# Changing a nanobody against a clostridial ACT domain-containing protein

The target is an ACT domain-containing protein from Clostridia, possibly a single domain of it.

Target sequence: MLVKQISVFLENKSGHLAEATKTLGDNQIDIRSLYIAETTDYGILRMIVDKPDEAQAALAENGFTVSETDVIAIAVPDQPGTLDGALEVLSNGNISIEYLYAYVGRHSSDAIVIIRVETPQQALEKLEQSGIRVLSAKEVYGI

Starting nanobody, numbered sequentially along the chain: EVQLVESGGGLVQAGGSLRLSCVASGITGSPDVMAWYRQPPGNERDWVATIADRLTQYADSVKGRFTVSRDNAKNTLYLQMNSLEPEDTATYYCWDQLHDIWGQGTLVTVSS

Co-folded model of the target and the binder:
């Protein structure tokens, strides 16, 4: 139902991102998608990986400040305006979106949109009741 | 339009505690990454603490003494400051990273 996203705090020193990705690679963890919010003082790396519990454990063992966050994954046709419908469903349900990002899987013509909300179970109900295709965790990790 | 208003600053003796608040208004969604910065008199603004989802991190100078938290229902960011030192004297600002918006600041003075 919900997808686990990994968030990692990155210090503003050279090589810290490379160390994080090396840690994942050494543990045979595949990165499906990532996005980084950076400042001059720090960065926040957010990732979808195929093995989130192992990723969190490996990163924590290597000294990273890391957490897991529950997010919703939806599939929308990669065409203009198709995301609007999903956002309207959430807005009409008074569900606040904290952030979102999107990626396209290797073998898919749909965009996969990752959405973080405060009330994930309520959001899930609204999206499903409106016929929006919600991806399972297995679908996201295996794709 | 997004606005941030800090409060809770004041005069406190060394070893004391204060809790700062930053209330956000005009946000069309929940805030994402928020941070506390401080500007000591005559100096540049320094990073203090950041919160993103459940990630928190602190500048080395405040680790173990300060705690950042937030209440999304109230759109309020907090900074609990314990074991205050005279070096903590500064104007404290909150920052919403997505909108790149700063509050006007709240002054903390720590006397010896």
């Amino acid at each position: 139902m919900l997808v686990k996203q990994i968030s990692v705090f990155l210090e503003n020193k050279s090589g810290h991102l490379a160390e994080a990705t090396k840690t994942l690679g050494d543990n045979q963890i595949d990165i499906r998608s990532l996005y980084i919010a950076e400042t001059t003082d720090y960065g926040i790396l957010r990732m979808i990986v195929d093995k989130p519990d192992e990723a969190q454990a490996a990163l924590a063992e290597n000294g990273f400040t890391v957490s897991e966050t529950d997010v919703i994954a939806i599939a929308v046709p990669d065409q203009p305006g198709t995301l609007d419908g999903a956002l309207e469903v959430l807005s009409n349900g008074n569900i606040s979106i904290e952030y979102l990002y999107a990626y396209v899987g290797r073998h898919s013509s749909d965009a996969i949109v990752i959405i973080r909300v405060e009330t994930p179970q309520q959001a899930l109900e609204k999206l499903e009741q409106s016929g929006i295709r919600v991806l399972s965790a297995k679908e996201v990790y295996g794709i | 339009e997004v606005q941030l208003v800090e409060s809770g600053g004041g005069l406190v003796q060394a070893g004391g505690s204060l809790r700062l608040s930053c209330v956000a208004s005009g946000i069309t969604g929940s805030p994402d990454v928020m941070a506390w910065y401080r500007q000591p008199p005559g100096n540049e603004r320094d990073w203090v603490a950041t919160i993103a989802d459940r990630l928190t991190q602190y500048a080395d100078s405040v680790k173990g003494r300060f705690t950042v938290s937030r209440d999304n229902a109230k759109n309020t960011l907090y900074l609990q400051m314990n074991s205050l030192e005279p070096e903590d004297t500064a104007t404290y600002y909150c920052w919403d990273q997505l909108h790149d918006i700063w509050g006007q600041g709240t002054l903390v003075t720590v006397s010896s």

Every structure and binding outcome here is a computational prediction, and none comes from an assay.

## Asp32Arg/Leu55Ile

The binder's Asp32, in CDR1, forms a salt bridge with target Arg46. Leu55, in CDR2, lies against target strand residues including Phe9, Ile44 and Val66. Could Asp32Arg/Leu55Ile weaken the interaction?

Prediction: Yes, it likely weakens it greatly. No reliable binding pose emerges. Placing a positive charge beside target Arg46 is a plausible cause, although the pair does not isolate it. The starting design remains the incumbent, the best so far.

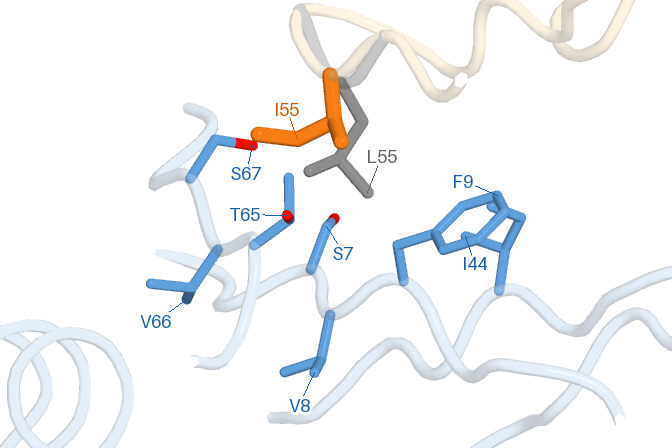
Leu55Ile is overlaid on the earlier pose, with the old side chain gray, the new one orange, and target residues including Phe9, Ile44 and Val66 blue. These views use one predicted model apiece and draw its polar contacts as dashes; a bond that most other predictions lack is treated as absent in the text.

## Ala52Glu/Gln97Thr

Ala52, in CDR2, grazes target Ile44 and Arg46. Gln97, in CDR3, rests on target Thr39 and hydrogen-bonds to Tyr42. Does Ala52Glu/Gln97Thr weaken binding?

Prediction: Yes, severely. The binder cannot be placed with confidence. Glutamate may crowd the space beside target Ile44, and threonine may be too short to replace glutamine's contacts.

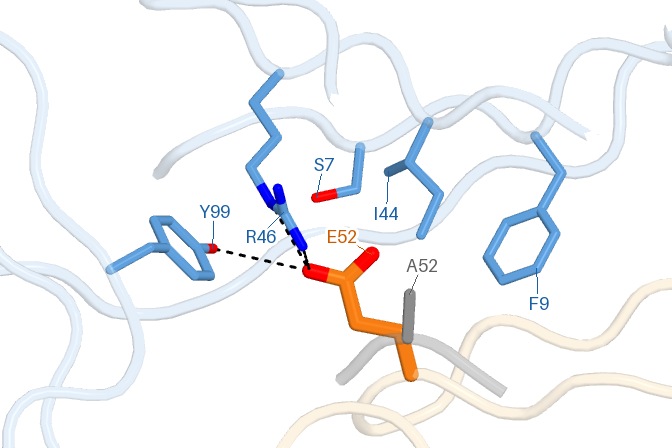
Ala52Glu is shown with target Ile44, Arg46 and Tyr99.

## Gln97His

Here only the binder's Gln97 changes, putting its contacts with target Thr39 and Tyr42 in play. Should Gln97His be avoided?

Prediction: Not necessarily; it is about neutral. Histidine instead meets target Ala37 and hydrogen-bonds to the backbone of Glu38, apparently an even trade. The incumbent keeps Gln97.

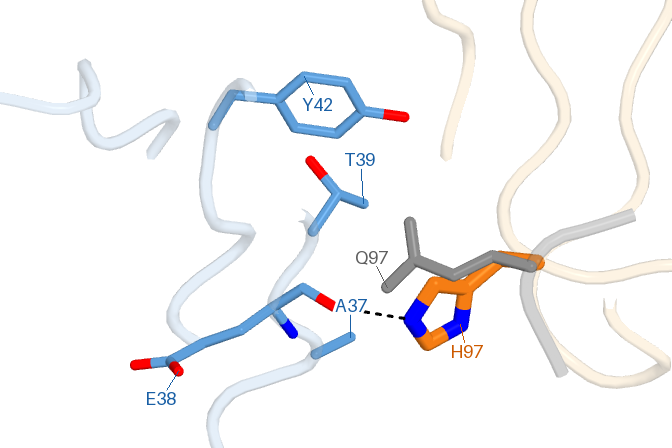
Gln97His is shown with target Ala37, Glu38, Thr39 and Tyr42.

## Val33Arg/Asp53Trp

Val33, in CDR1, leans on target Tyr42. Asp53, in CDR2, forms salt bridges with target Arg46 and Arg116 and hydrogen-bonds to Tyr99. What does Val33Arg/Asp53Trp do to the interaction?

Prediction: It loosens it drastically. No dependable pose is found. Removing an acid and adding a base probably suits these target arginines poorly, and both replacements add bulk.

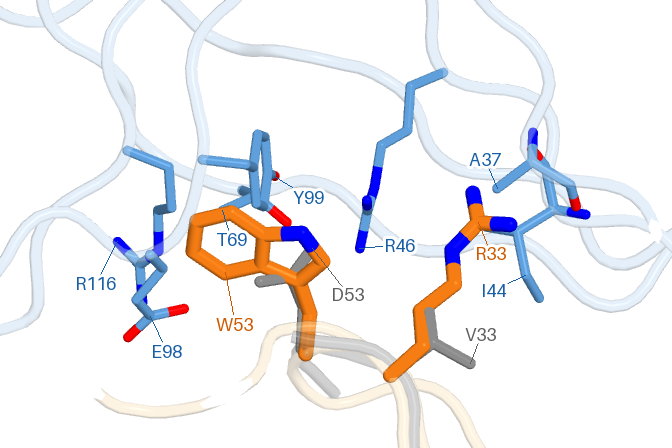
Val33Arg/Asp53Trp is overlaid on the earlier pose near target Arg46, Tyr99 and Arg116.

## Gly29Asp

Gly29, in CDR1, only brushes target Ser96. Could Gly29Asp weaken the interaction?

Prediction: Unlikely; it should stay similar. Aspartate makes only glancing contact with target Ser96 and Ile97, suggesting a position too peripheral to matter much. The change is not kept.

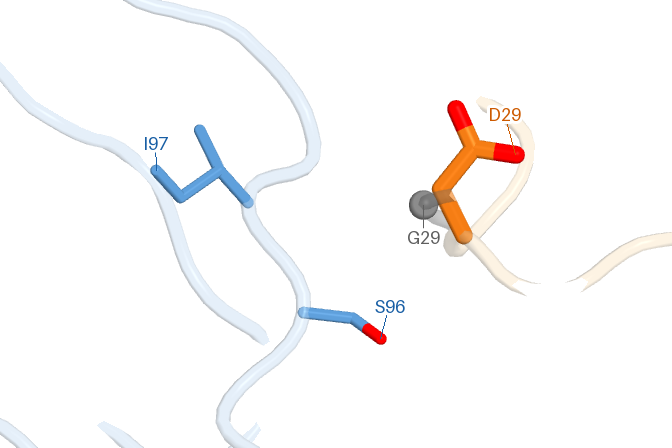
Gly29Asp is shown beside target Ser96 and Ile97.

## Trp95Val

Trp95, in CDR3, sets its large side chain against Thr39 in a target loop. Does Trp95Val weaken binding?

Prediction: No, it strengthens it. Valine has no lasting contact with the target, but the binder's Leu98 now reaches target Ala37. Removing bulk may let CDR3 settle more comfortably. This design becomes the incumbent, carrying Val95 forward.

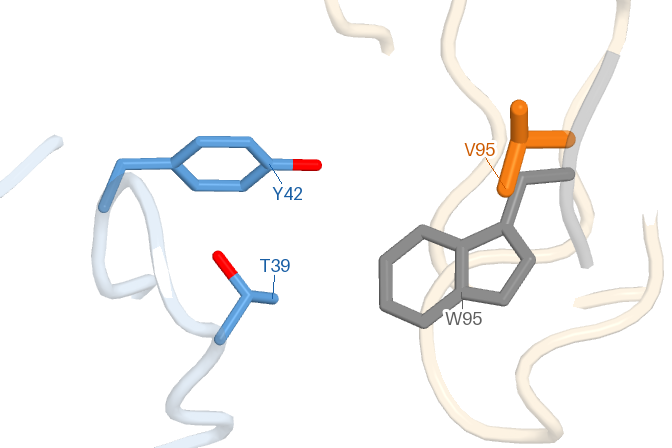
Trp95Val is shown with target Thr39 and Tyr42.

## Ala35Gly

Ala35, in CDR1, makes only faint contact with target Tyr42. Should Ala35Gly be avoided?

Prediction: Yes, binding drops sharply. The binder adopts a different pose, with Gly35 making no consistent target contact. So faint a contact hardly explains the loss. Perhaps alanine is just the size to support the binder's local structure.

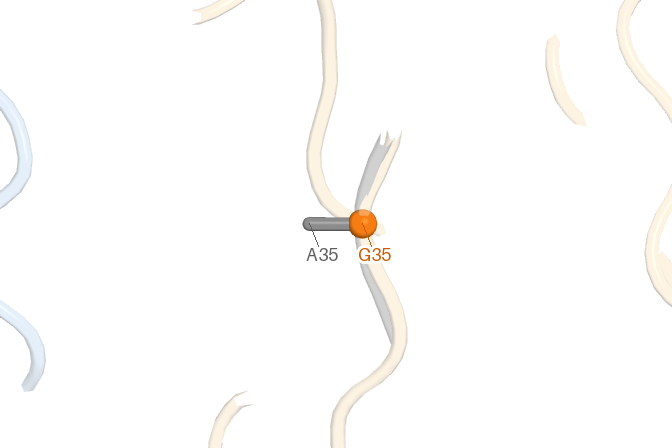
Ala35Gly is shown with the incumbent overlaid on the variant's pose.

## Asp32Tyr/Leu55Pro

The binder's Asp32 pairs with target Arg46 and touches Tyr99, while its Leu55 covers the target strands around Phe9. What does Asp32Tyr/Leu55Pro do to the interaction?

Prediction: It loosens it greatly. The pose shifts, and neither new residue holds a contact. Tyrosine lacks the charge for a salt bridge, and proline may distort CDR2; either could be responsible.

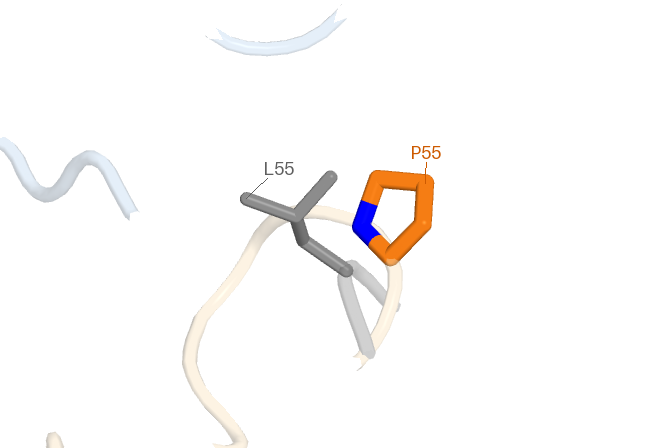
Leu55Pro is shown with the incumbent superimposed on the variant.

## Asp32Glu/Gln97Trp

The binder's Asp32 bridges to target Arg46, and its Gln97 lies against target Thr39 and Tyr42, hydrogen-bonding to the latter. Could Asp32Glu/Gln97Trp weaken the interaction?

Prediction: Yes, it likely weakens it by a wide margin. No trustworthy pose results. Glutamate keeps the charge but may overreach, and tryptophan may be too large for the site beside target Tyr42.

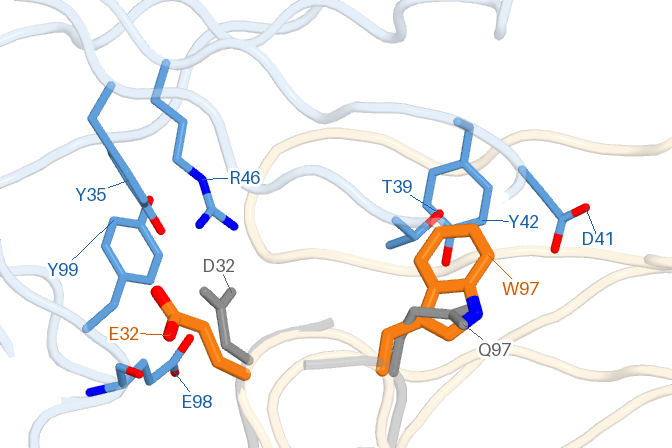
Asp32Glu/Gln97Trp is overlaid on the earlier pose near target Thr39, Tyr42, Arg46 and Tyr99.

## Ser30Asp/Asp53Glu

Ser30, in CDR1, skims target Glu98 in the incumbent. The binder's Asp53 also lies near that acid while engaging target Arg46, Arg116, Thr69 and Tyr99. Does Ser30Asp/Asp53Glu weaken binding?

Prediction: Yes, dramatically. The binder sits differently, with neither new acid steadily touching the target. Asp30 may be repelled by target Glu98, and the longer Glu53 may not fit aspartate's polar network.

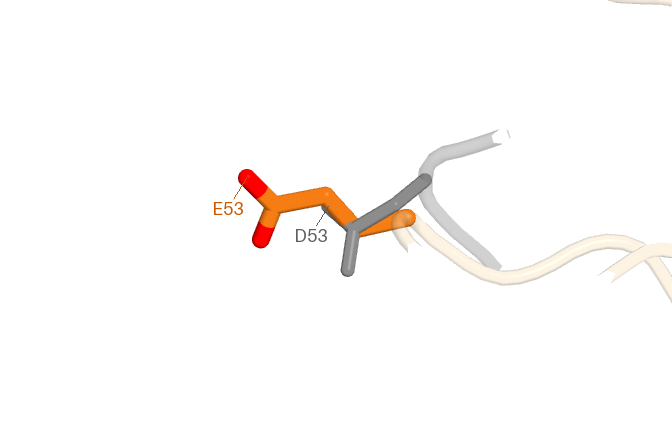
Asp53Glu is shown with the incumbent laid over the variant's pose.

## Asp32Glu/Leu55Phe

Recall that the binder's Asp32 pairs with target Arg46, and its Leu55 nestles among target Val8, Phe9, Ile44 and Val66. Should Asp32Glu/Leu55Phe be avoided?

Prediction: Yes, binding falls steeply. In an altered pose, Glu32 has no stable partner and Phe55 lands on target Ala60. Charge and hydrophobic character are preserved, so shape probably matters at one or both positions.

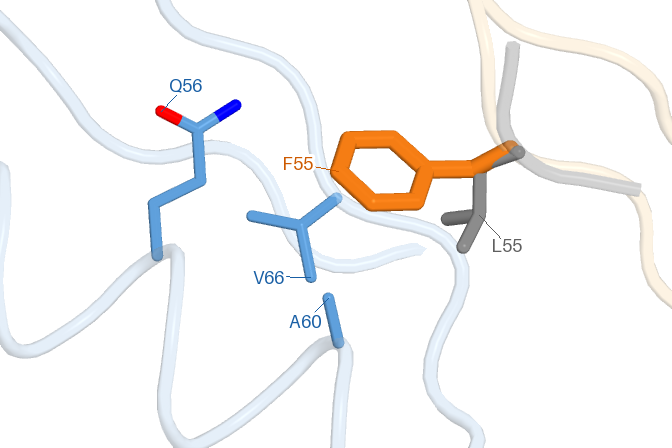
Leu55Phe is shown near target Gln56, Ala60 and Val66, with the incumbent overlaid on the variant's pose.

## Thr50Glu/Leu98Phe

Thr50, in CDR2, both touches and hydrogen-bonds to target Tyr42. Leu98, in CDR3, rests on target Ala37. What does Thr50Glu/Leu98Phe do to the interaction?

Prediction: It loosens it severely. The binder has no convincing placement. Glutamate may force a charge into the close packing around target Tyr42, though the bulkier phenylalanine could also contribute.

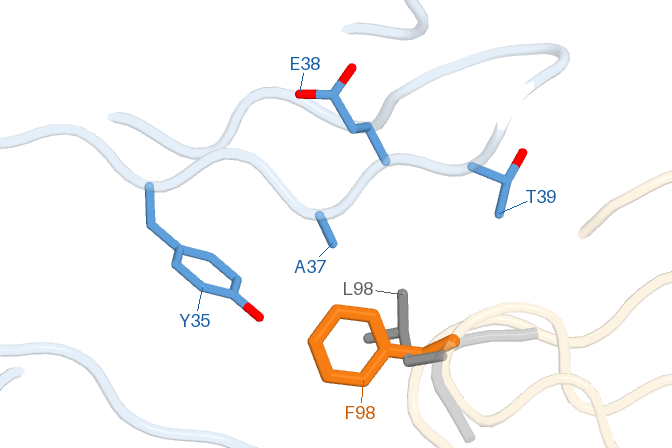
Leu98Phe is shown with target Tyr35, Ala37, Glu38 and Thr39.

## Ala35Trp

Return to the binder's Ala35, which just reaches target Tyr42. Could Ala35Trp weaken the interaction?

Prediction: Yes, it likely weakens it drastically. No reliable pose appears, perhaps because tryptophan takes up room that target Tyr42 needs. With glycine also faring badly, this position seems to require a close match in size.

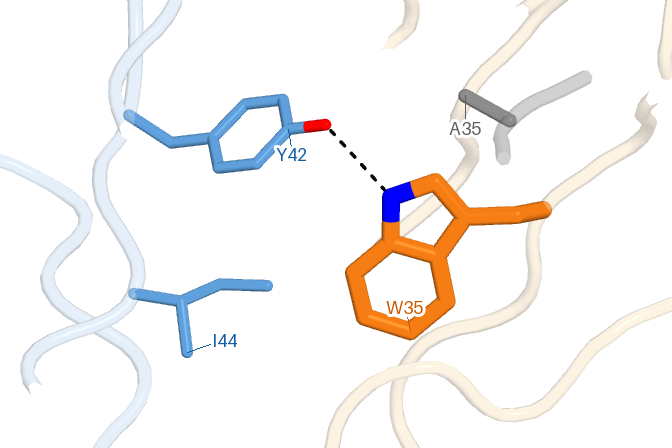
Ala35Trp is shown with target Tyr42 and Ile44.

## Leu55Ile/Gln57Glu

The binder's Leu55 spans target Ser7, Val8, Phe9, Ile44, Thr65 and Val66. Its CDR2 neighbor Gln57 lies on target Phe9 and hydrogen-bonds to Thr65. Does Leu55Ile/Gln57Glu weaken binding?

Prediction: No, it strengthens it. Ile55 holds the same patch, exchanging target Ser7 for Ser67, and Glu57 keeps glutamine's contacts. The binder's Ala52 now presses on target Ile44, while its Asp53 gains a hydrogen bond to target Ser7 and loses the salt bridge to Arg116.

CDR2 may be seated better, though neither change alone can take the credit. Isoleucine's acceptability here also points toward Asp32Arg as the trouble in the first design. Both changes join Val95 in the new incumbent.

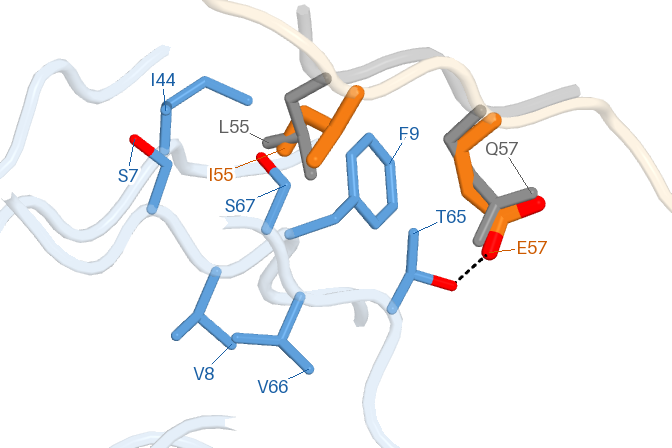
Leu55Ile/Gln57Glu is shown with target residues including Phe9, Ile44, Thr65 and Ser67.

## Glu57Lys/Gln97Glu

The binder's Glu57 contacts target Phe9 and Thr65, and its Gln97 contacts target Thr39 and Tyr42. Should Glu57Lys/Gln97Glu be avoided?

Prediction: Not necessarily; binding stays about level. Both new residues keep those partners and their hydrogen bonds, and Lys57 also lies against target Thr65. Elsewhere, binder Tyr37 and Arg54 lose hydrogen bonds to target Asp41 and the Glu68 backbone, respectively, and binder Trp47 leaves target Tyr42. Reach and hydrogen bonding may matter more than charge here, though opposing effects could cancel. The incumbent stands.

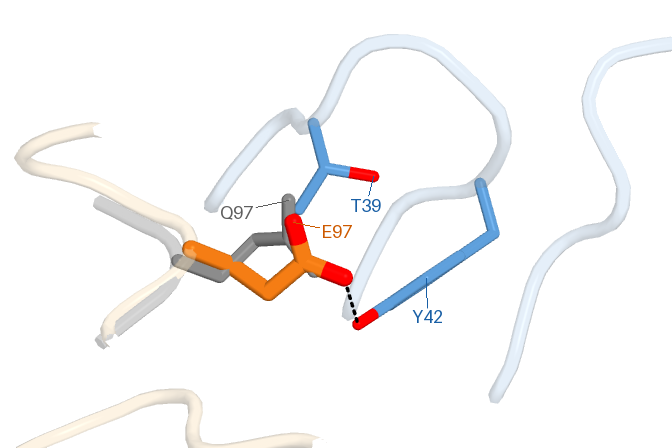
Gln97Glu is shown with target Thr39 and Tyr42.

## Trp95Val/Leu55Ile/Gln57Glu

The best design overall carries these three changes. It is predicted to bind far better than the start, with a confidently modelled interface.

Final sequence: EVQLVESGGGLVQAGGSLRLSCVASGITGSPDVMAWYRQPPGNERDWVATIADRITEYADSVKGRFTVSRDNAKNTLYLQMNSLEPEDTATYYCVDQLHDIWGQGTLVTVSS

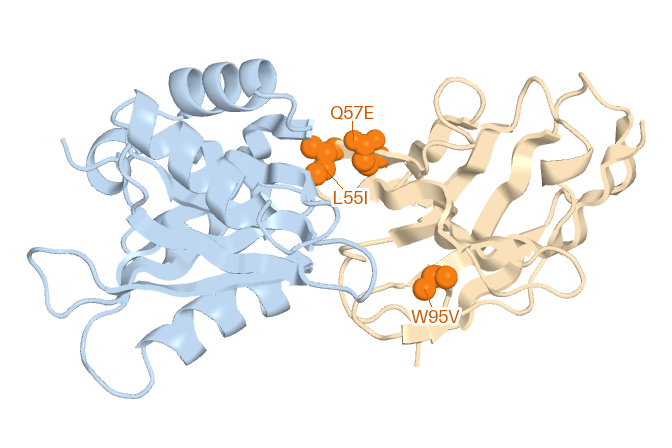
The final complex shows the target in pale blue and the binder in pale orange, with Ile55, Glu57 and Val95 as orange spheres.

So what does this target want from a binder? On its strands around Phe9, Ile44 and Val66, the predictions favor a branched aliphatic residue at binder position 55. Beside it, they favor a small Ala52 and a long polar side chain at 57 that can hydrogen-bond to target Thr65. Around target Arg46 and Tyr99, they favor the binder's short acids, Asp32 and Asp53.

Target Tyr42 is cradled in the models by binder Val33, Trp47, Thr50 and a hydrogen-bonding residue at 97. Nearby, the predictions prefer alanine at 35 to glycine or tryptophan, and valine at 95 to tryptophan, with binder Leu98 reaching target Ala37.

The predictions discourage replacing either aspartate, even with glutamate, putting proline or phenylalanine at 55, adding charge at 33, 50 or 52, and placing large aromatics at 97 or 98. Those warnings come from paired changes, so the blame on any one remains uncertain.